# Substitutions in a minibinder against a Cnuella takakiae response regulator

The target was a response regulator receiver domain-containing protein from Cnuella takakiae.

Target sequence: MRILILDDNQDAFALTDNLLKDCIQGAITFYANEEIALYKLLEHLSKRGELLPDLILIELHMPGFDAWEMLKELQRKSETRVIPIAFFTRLKSAKSHLFASRLNTPLFYKGKRFIDQAYAIHKLKKWFDNLAPTDNSYQSIF

Starting binder: MVISFVKNRSEQRRALREELREFFKLYERMGPEEFVKYFSDDDPSGFTVEDIEFFFKFFKKLEQ

In silico complex, binder last:
Amino acid sequence: MRILILDDNQDAFALTDNLLKDCIQGAITFYANEEIALYKLLEHLSKRGELLPDLILIELHMPGFDAWEMLKELQRKSETRVIPIAFFTRLKSAKSHLFASRLNTPLFYKGKRFIDQAYAIHKLKKWFDNLAPTDNSYQSIF
Amino acid sequence: MVISFVKNRSEQRRALREELREFFKLYERMGPEEFVKYFSDDDPSGFTVEDIEFFFKFFKKLEQ
């Protein structure tokens, strides 16, 4: 499972990376510390004919970040439009759940303890495994 | 208190193992139904008995 993580906090990424590899056998991670780095990484993989990520995880608690604009940009190209996206965030509030719902994007709260993140990864994996591709539609992923 | 610095993988696994020990101590005291209620949040995908089984398997994996 190939997972791209967007998070401006490198320490937060390293914790999540370690837990993903503990929770998901064979997990491979890609790191983007900012929006531009994510687009450059996806473009680089695409141009080299390499496999794109199976999943993109997005932290919402980043200064100046516009999740709506990013989702629109990822939908613009056919190769990135099909990649499942979930919010994997330190930001827990009723507002963030409403925001995620309006974007048709699942939200997983990291929590403060290591066990909270492991639990969030478990729920995320169950969600991802229930994304059944059909023979006729990429839209069944969302 | 959560420290912003990244712990190395061995230290993180040790800390996770200690958190799991406390988790199972609470489970033994409460029983499965009360424990699930205690760890459920307002999230519709709340904590279930199957999640307890996940953590038992995960804890055994970390005991190596």

All structures were modeled, and every binding effect is a prediction drawn from them, not a measurement.

(1) The first mutant combined p.Arg9Lys, p.Glu19Phe and p.Phe47Leu. The starting binder, which served as the template (the best design so far), had no reliable placement on the target and thus no assignable contacts. With these substitutions, the target was predicted to be engaged less well than by the template. The mutant also lacked a reliable placement, leaving the decline unexplained.

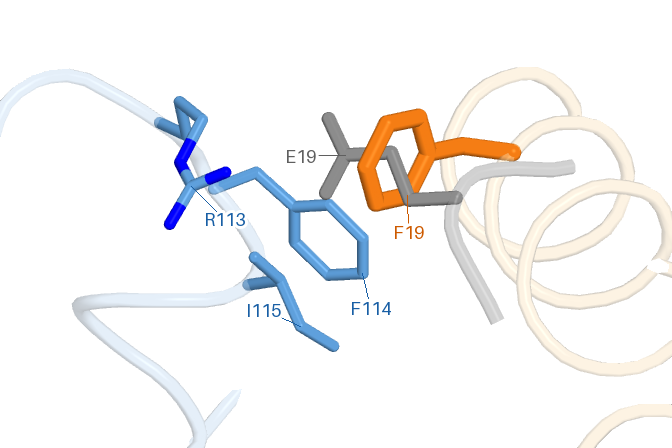
Binder p.Glu19Phe with target Arg113, Phe114 and Ile115; close-ups show the old side chain in gray, the new in orange and target residues in blue. In every panel, a dashed line is a polar contact in that particular model; a bond that most other predictions lack is treated as absent in the text.

(2) The substitutions p.Glu19Trp, p.Phe23Tyr and p.Phe58Met altered helices 2 and 4 of the same template. This mutant was a weaker predicted binder. Its position remained uncertain, so no structural cause could be assigned.

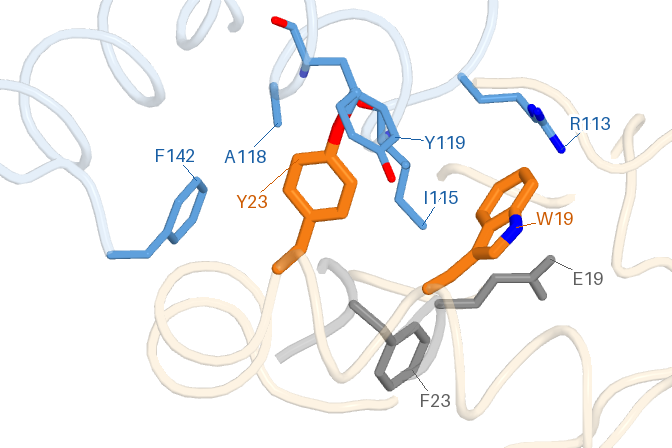
Binder p.Glu19Trp and p.Phe23Tyr with target Arg113, Ile115 and Tyr119, the old binder superposed on the new pose.

(3) Next, p.Leu16Val and p.Phe58Val shortened two hydrophobic side chains whose partners were undefined. Together they reduced predicted binding. Again no dependable interface emerged, and the starting design was kept.

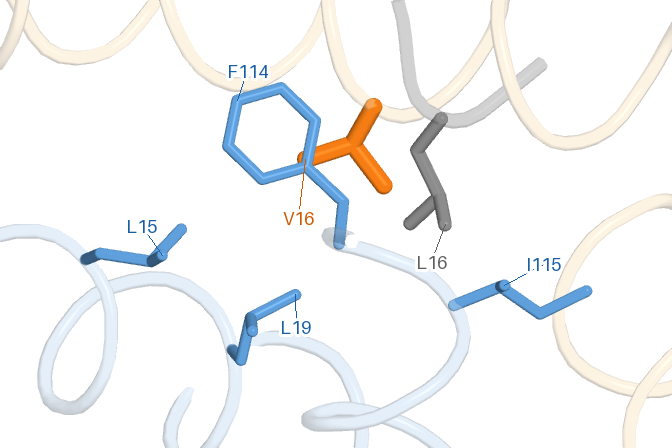
Binder p.Leu16Val with target Leu15, Leu19, Phe114 and Ile115.

(4) This mutant carried p.Ile3Arg in helix 1, p.Gln12Val in helix 2 and p.Pro44Tyr in a loop, all without established contacts. The result was a predicted improvement and became the template. Val12 packed against target Leu15, while Tyr44 lay against target Asp116 and Tyr119 and hydrogen-bonded to Asp116. Arg3 found no consistent partner. Two separate anchors may have settled the binder, although no substitution was tested alone.

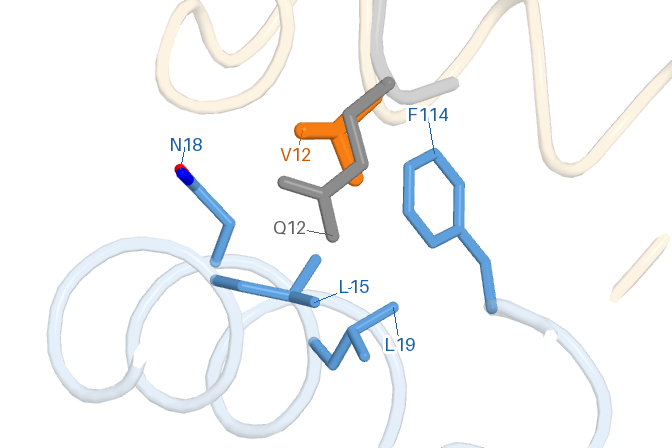
Binder p.Gln12Val with target Leu15, Asn18, Leu19 and Phe114.

(5) The pair p.Ala15Ile and p.Glu50Asp replaced a helix 2 alanine resting on target Phe114 and a helix 4 glutamate with no lasting contact. Predicted binding improved, and both were retained. Ile15 kept the Phe114 contact and binder Val12 joined it, while Asp50 remained unengaged. Fuller nonpolar coverage of the aromatic ring was a plausible, though not isolated, cause.

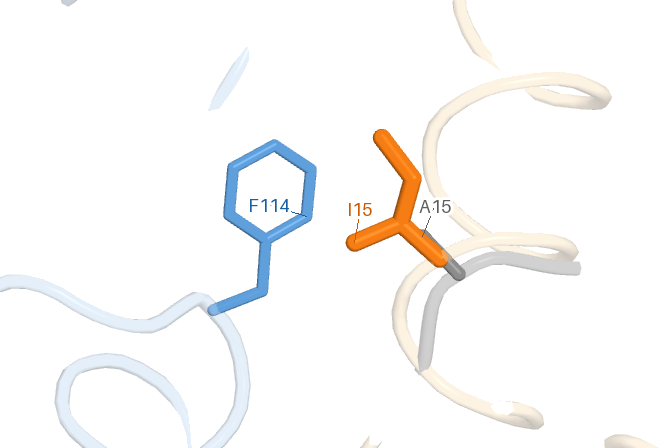
Binder p.Ala15Ile with target Phe114.

(6) The substitution p.Asp42Asn removed a charge from helix 3, at a position without a stable partner. The target was predicted to be engaged better, and the mutant became the template. Asn42 only grazed target Lys92, but binder Asp43 switched its salt bridge from Lys92 to target Arg113, and binder Asp51 gained one with target Lys123. The benefit therefore seemed indirect.

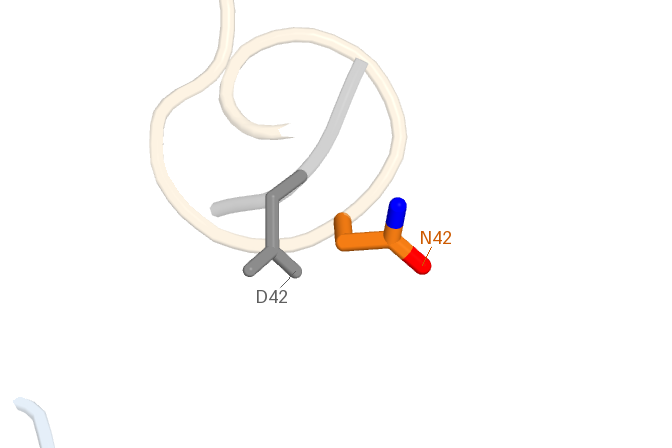
Binder p.Asp42Asn, with no target residue near enough to draw.

(7) In helix 1, p.Lys7Thr replaced a lysine that brushed target Asp11, Ala14 and Asn18. The mutant was about as effective a predicted binder as the template and was not adopted. Thr7 packed against Ala14, and binder Val6 and Arg9 reached target Phe114 and Asn18, respectively, without net benefit.

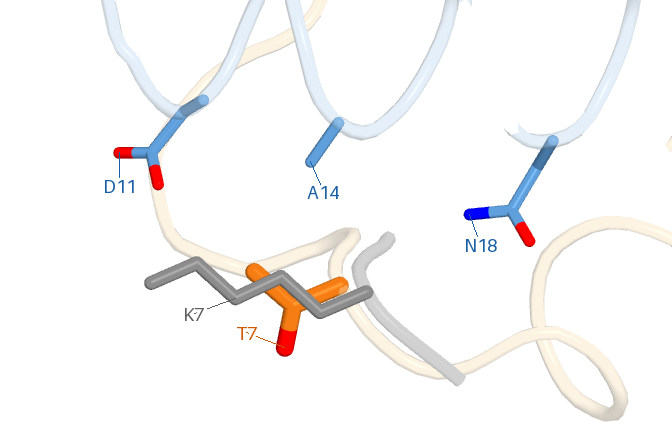
Binder p.Lys7Thr with target Asp11, Ala14 and Asn18.

(8) The substitutions p.Tyr44Leu and p.Phe58Tyr were combined. Tyr44 had contacted target Asp116 and Tyr119, and Phe58 target Asp22, Cys23 and Ala118. The pair reduced predicted binding and was discarded. Tyr58 kept that packing and added a hydrogen bond to Asp22, but Leu44, lacking a hydroxyl, held only Tyr119. Binder Phe5 reached target Ala14, while Asp51 lost its salt bridge. Losing the Asp116 anchor may have outweighed the gains, though a cost from Tyr58 could not be excluded.

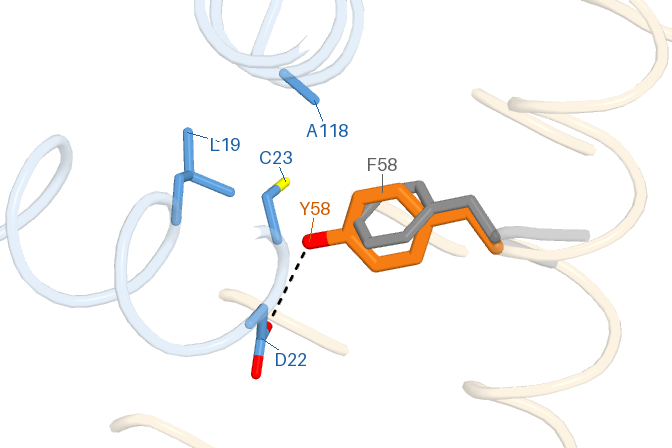
Binder p.Phe58Tyr with target Leu19, Asp22, Cys23 and Ala118.

(9) This mutant paired p.Leu16Phe with p.Asp51Glu. Leu16 had sat against target Leu19, Phe114 and Ile115; Asp51 had hydrogen-bonded to target Tyr119 and formed a salt bridge with Lys123. The result was a large predicted regression, and the template stood. The binder could no longer be placed reliably. Both side chains grew, so crowding at either site was possible.

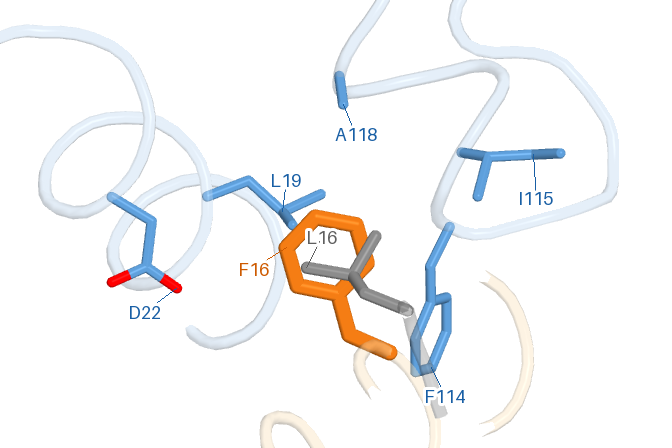
Binder p.Leu16Phe with target Leu19, Phe114 and Ile115.

(10) Three substitutions followed: p.Arg9Glu, p.Tyr44Ile and p.Gly46Glu. Arg9 had formed a salt bridge with target Asp22, Tyr44 had held target Asp116 and Tyr119, and Gly46 had skimmed target Tyr119 and Lys123. Predicted binding deteriorated sharply, and none was kept. Glu9 put a negative charge beside Asp22, Ile44 made no consistent contact, Glu46 only grazed Tyr119, and the Asp51 salt bridge disappeared. Repulsion and the lost tyrosine anchor were both plausible contributors.

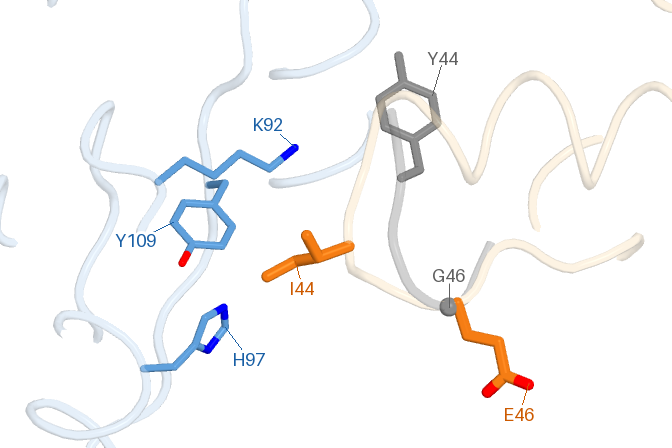
Binder p.Tyr44Ile and p.Gly46Glu with target Lys92, His97 and Tyr109, the old binder superposed on the new pose.

(11) In helix 2, p.Glu19Arg replaced a glutamate that lay along target Arg113, Phe114 and Ile115 and hydrogen-bonded to the backbone of the latter two. The target was predicted to be engaged far less well, and Glu19 was kept. No reliable placement remained. A carboxylate can accept hydrogen bonds from backbone amides, which arginine cannot, nor could the phenylalanine and tryptophan tried earlier. Arginine may also have been repelled by target Arg113.

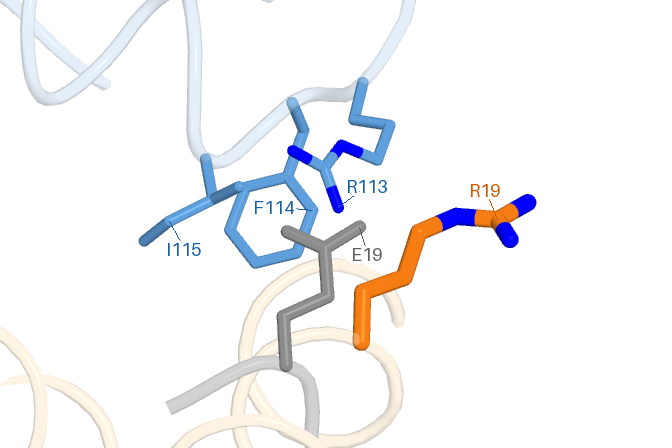
Binder p.Glu19Arg with target Arg113, Phe114 and Ile115.

(12) The pair p.Val2Ser and p.Asp51Ser altered an unengaged N-terminal residue and the aspartate contacting target Tyr119 and Lys123. The mutant was a comparable predicted binder and was not adopted. Ser2 remained free, while Ser51 preserved the packing and hydrogen bond to Tyr119 without the salt bridge. That charge pair thus appeared dispensable.

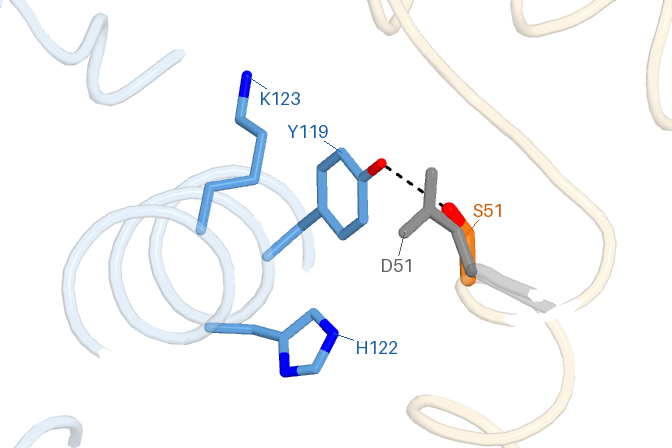
Binder p.Asp51Ser with target Tyr119, His122 and Lys123.

(13) The substitution p.Arg13Thr removed a helix 2 arginine that formed a salt bridge with target Asp22. It left predicted binding essentially unaltered, and the template was kept. Thr13 had no regular partner, while binder Arg9 gained a hydrogen bond to target Asn18. Arg9, which also paired with Asp22 in the template, may have made Arg13 redundant.

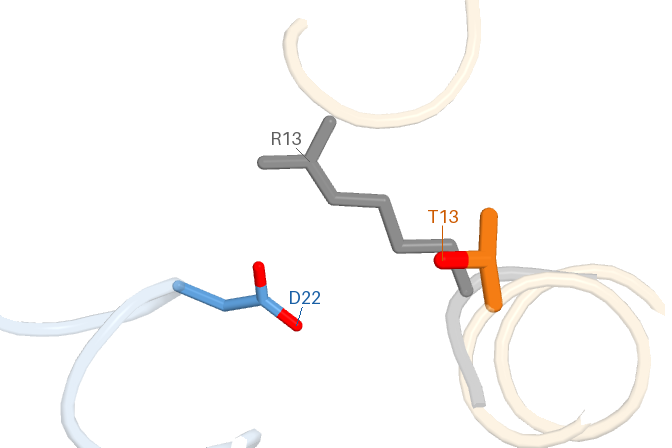
Binder p.Arg13Thr with target Asp22.

(14) This mutant combined p.Val6Leu and p.Phe58Leu. Val6 had only brushed target Asp11, whereas Phe58 had covered target Asp22, Cys23 and Ala118. The result was a large predicted improvement and became the template. Leu6 packed against target Asp11, Leu15 and Phe114, and its backbone hydrogen-bonded to target Asn18. Its neighbors Arg3, Phe5 and Lys7 gained contacts with target Asp11, Phe114 and Gln10, respectively. Leu58 kept Asp22 and Cys23, while binder Leu16 lost target Leu19 and Asp51 lost its hydrogen bond to target Tyr119. The longer leucine probably seated helix 1 more closely, although the two effects were not separated.

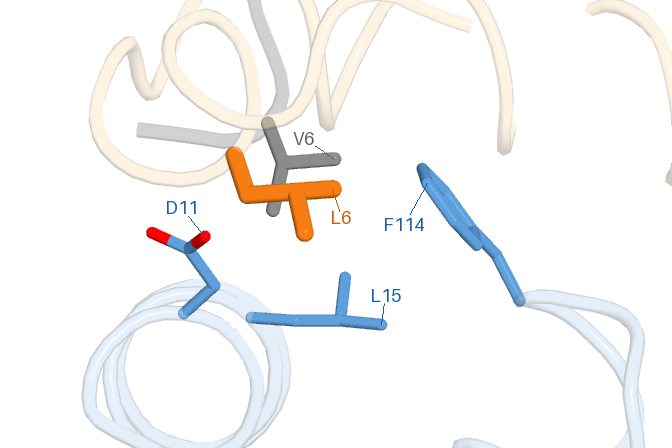
Binder p.Val6Leu with target Asp11, Leu15 and Phe114.

(15) The substitution p.Lys7Thr was tested again, with Lys7 now resting on target Gln10 and Ala14. Predicted binding persisted largely unchanged, and lysine was kept. Thr7 retained only Ala14, suggesting that neither length nor charge mattered much here.

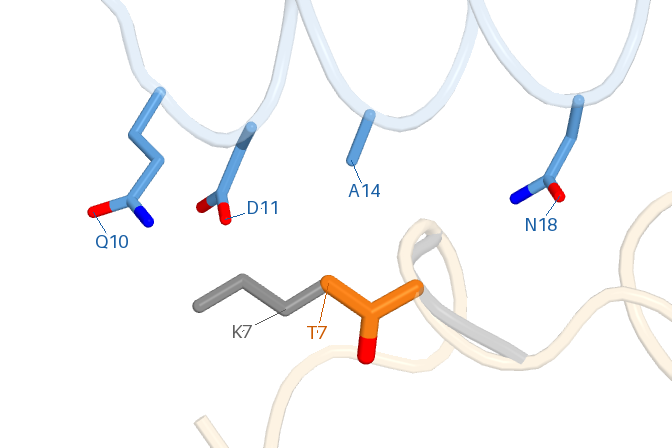
Binder p.Lys7Thr with target Gln10, Asp11, Ala14 and Asn18.

(16) In helix 4, p.Asp50Met replaced an aspartate that by now hydrogen-bonded to target His122 and formed a salt bridge with target Lys126. The target was predicted to be engaged about as well as by the template, which was retained. Met50 made no stable contact, but binder Asp51 moved from Lys123 to His122 and Lys126, probably compensating.

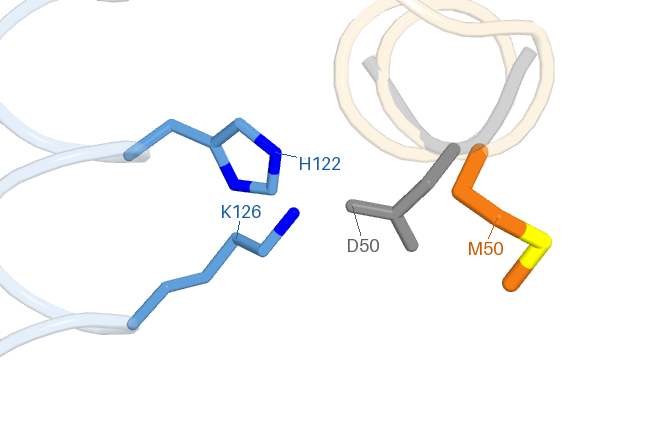
Binder p.Asp50Met with target His122 and Lys126.

(17) The substitution p.Asp41Glu lengthened a helix 3 residue with no consistent target contact. The mutant was a similarly effective predicted binder and was not adopted. Glu41 also found no partner, as might be expected for a conservative change outside the interface.

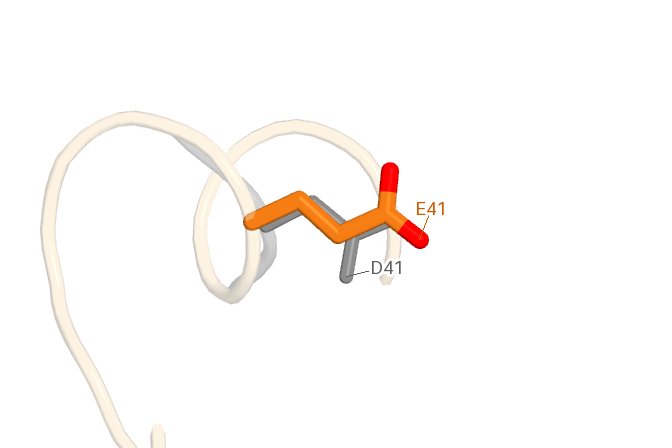
Binder p.Asp41Glu, with no target residue near enough to draw.

(18) In helix 3, p.Asp43Ile replaced an aspartate that now only grazed target Arg113. It boosted predicted binding and was retained. Ile43 likewise made only slight contact. Binder Asp50 gained packing against target Lys126, while Asp51 lost a hydrogen bond to target His122. These small shifts did not clearly explain the gain.

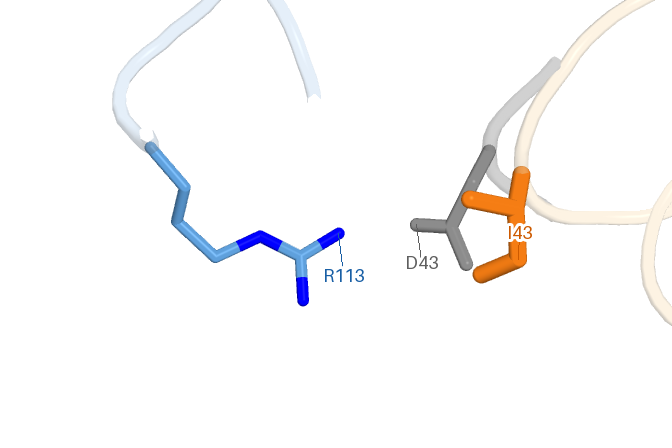
Binder p.Asp43Ile with target Arg113.

Mutant 18 was the best design overall, with a confidently modeled interface and far better predicted binding than the start. It carried p.Ile3Arg, p.Val6Leu, p.Gln12Val, p.Ala15Ile, p.Asp42Asn, p.Asp43Ile, p.Pro44Tyr, p.Glu50Asp and p.Phe58Leu.

Final binder: MVRSFLKNRSEVRRILREELREFFKLYERMGPEEFVKYFSDNIYSGFTVDDIEFFFKLFKKLEQ

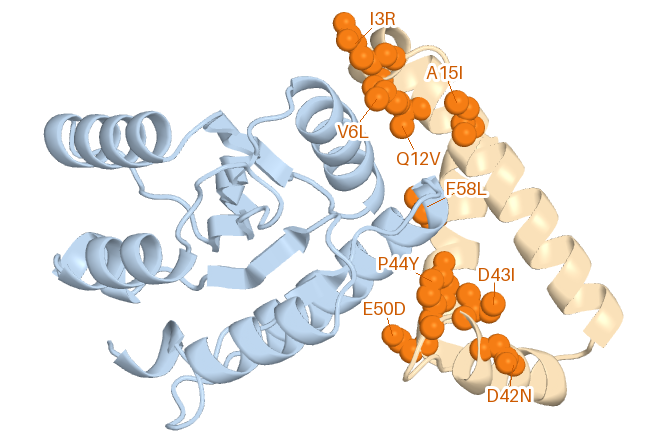
The final complex, with the target in pale blue, the binder in pale orange and side chains that differ from the start as orange spheres.

The predictions favored nonpolar coverage of target Leu15, Leu19, Phe114 and Ile115, supplied chiefly by aliphatic binder residues Leu6, Val12, Ile15, Leu16 and Leu20, assisted by Phe5 and Phe23. Binder Phe47, Phe54, Phe55 and Leu58 extended this surface over target Cys23, Ala118 and Tyr119. Among polar contacts, the models favored binder Glu19 against the backbone of target Phe114 and Ile115, and a hydrogen-bonding aromatic residue, Tyr44, against target Asp116.

At the margins, positive binder residues (Arg9, Arg13 and Lys61) suited target Asp22, and aspartates 50 and 51 suited target Lys126 and Lys123, although the salt bridges from positions 13, 50 and 51 each appeared expendable. Uncharged residues were preferred to aspartate at binder positions 42 and 43, while positions 7 and 41 tolerated the changes tried. The predictions argued most directly against arginine at binder position 19. On evidence from combined substitutions only, they also disfavored negative charge at position 9, aliphatic replacements for Tyr44, and enlarging Leu16 and Asp51 together.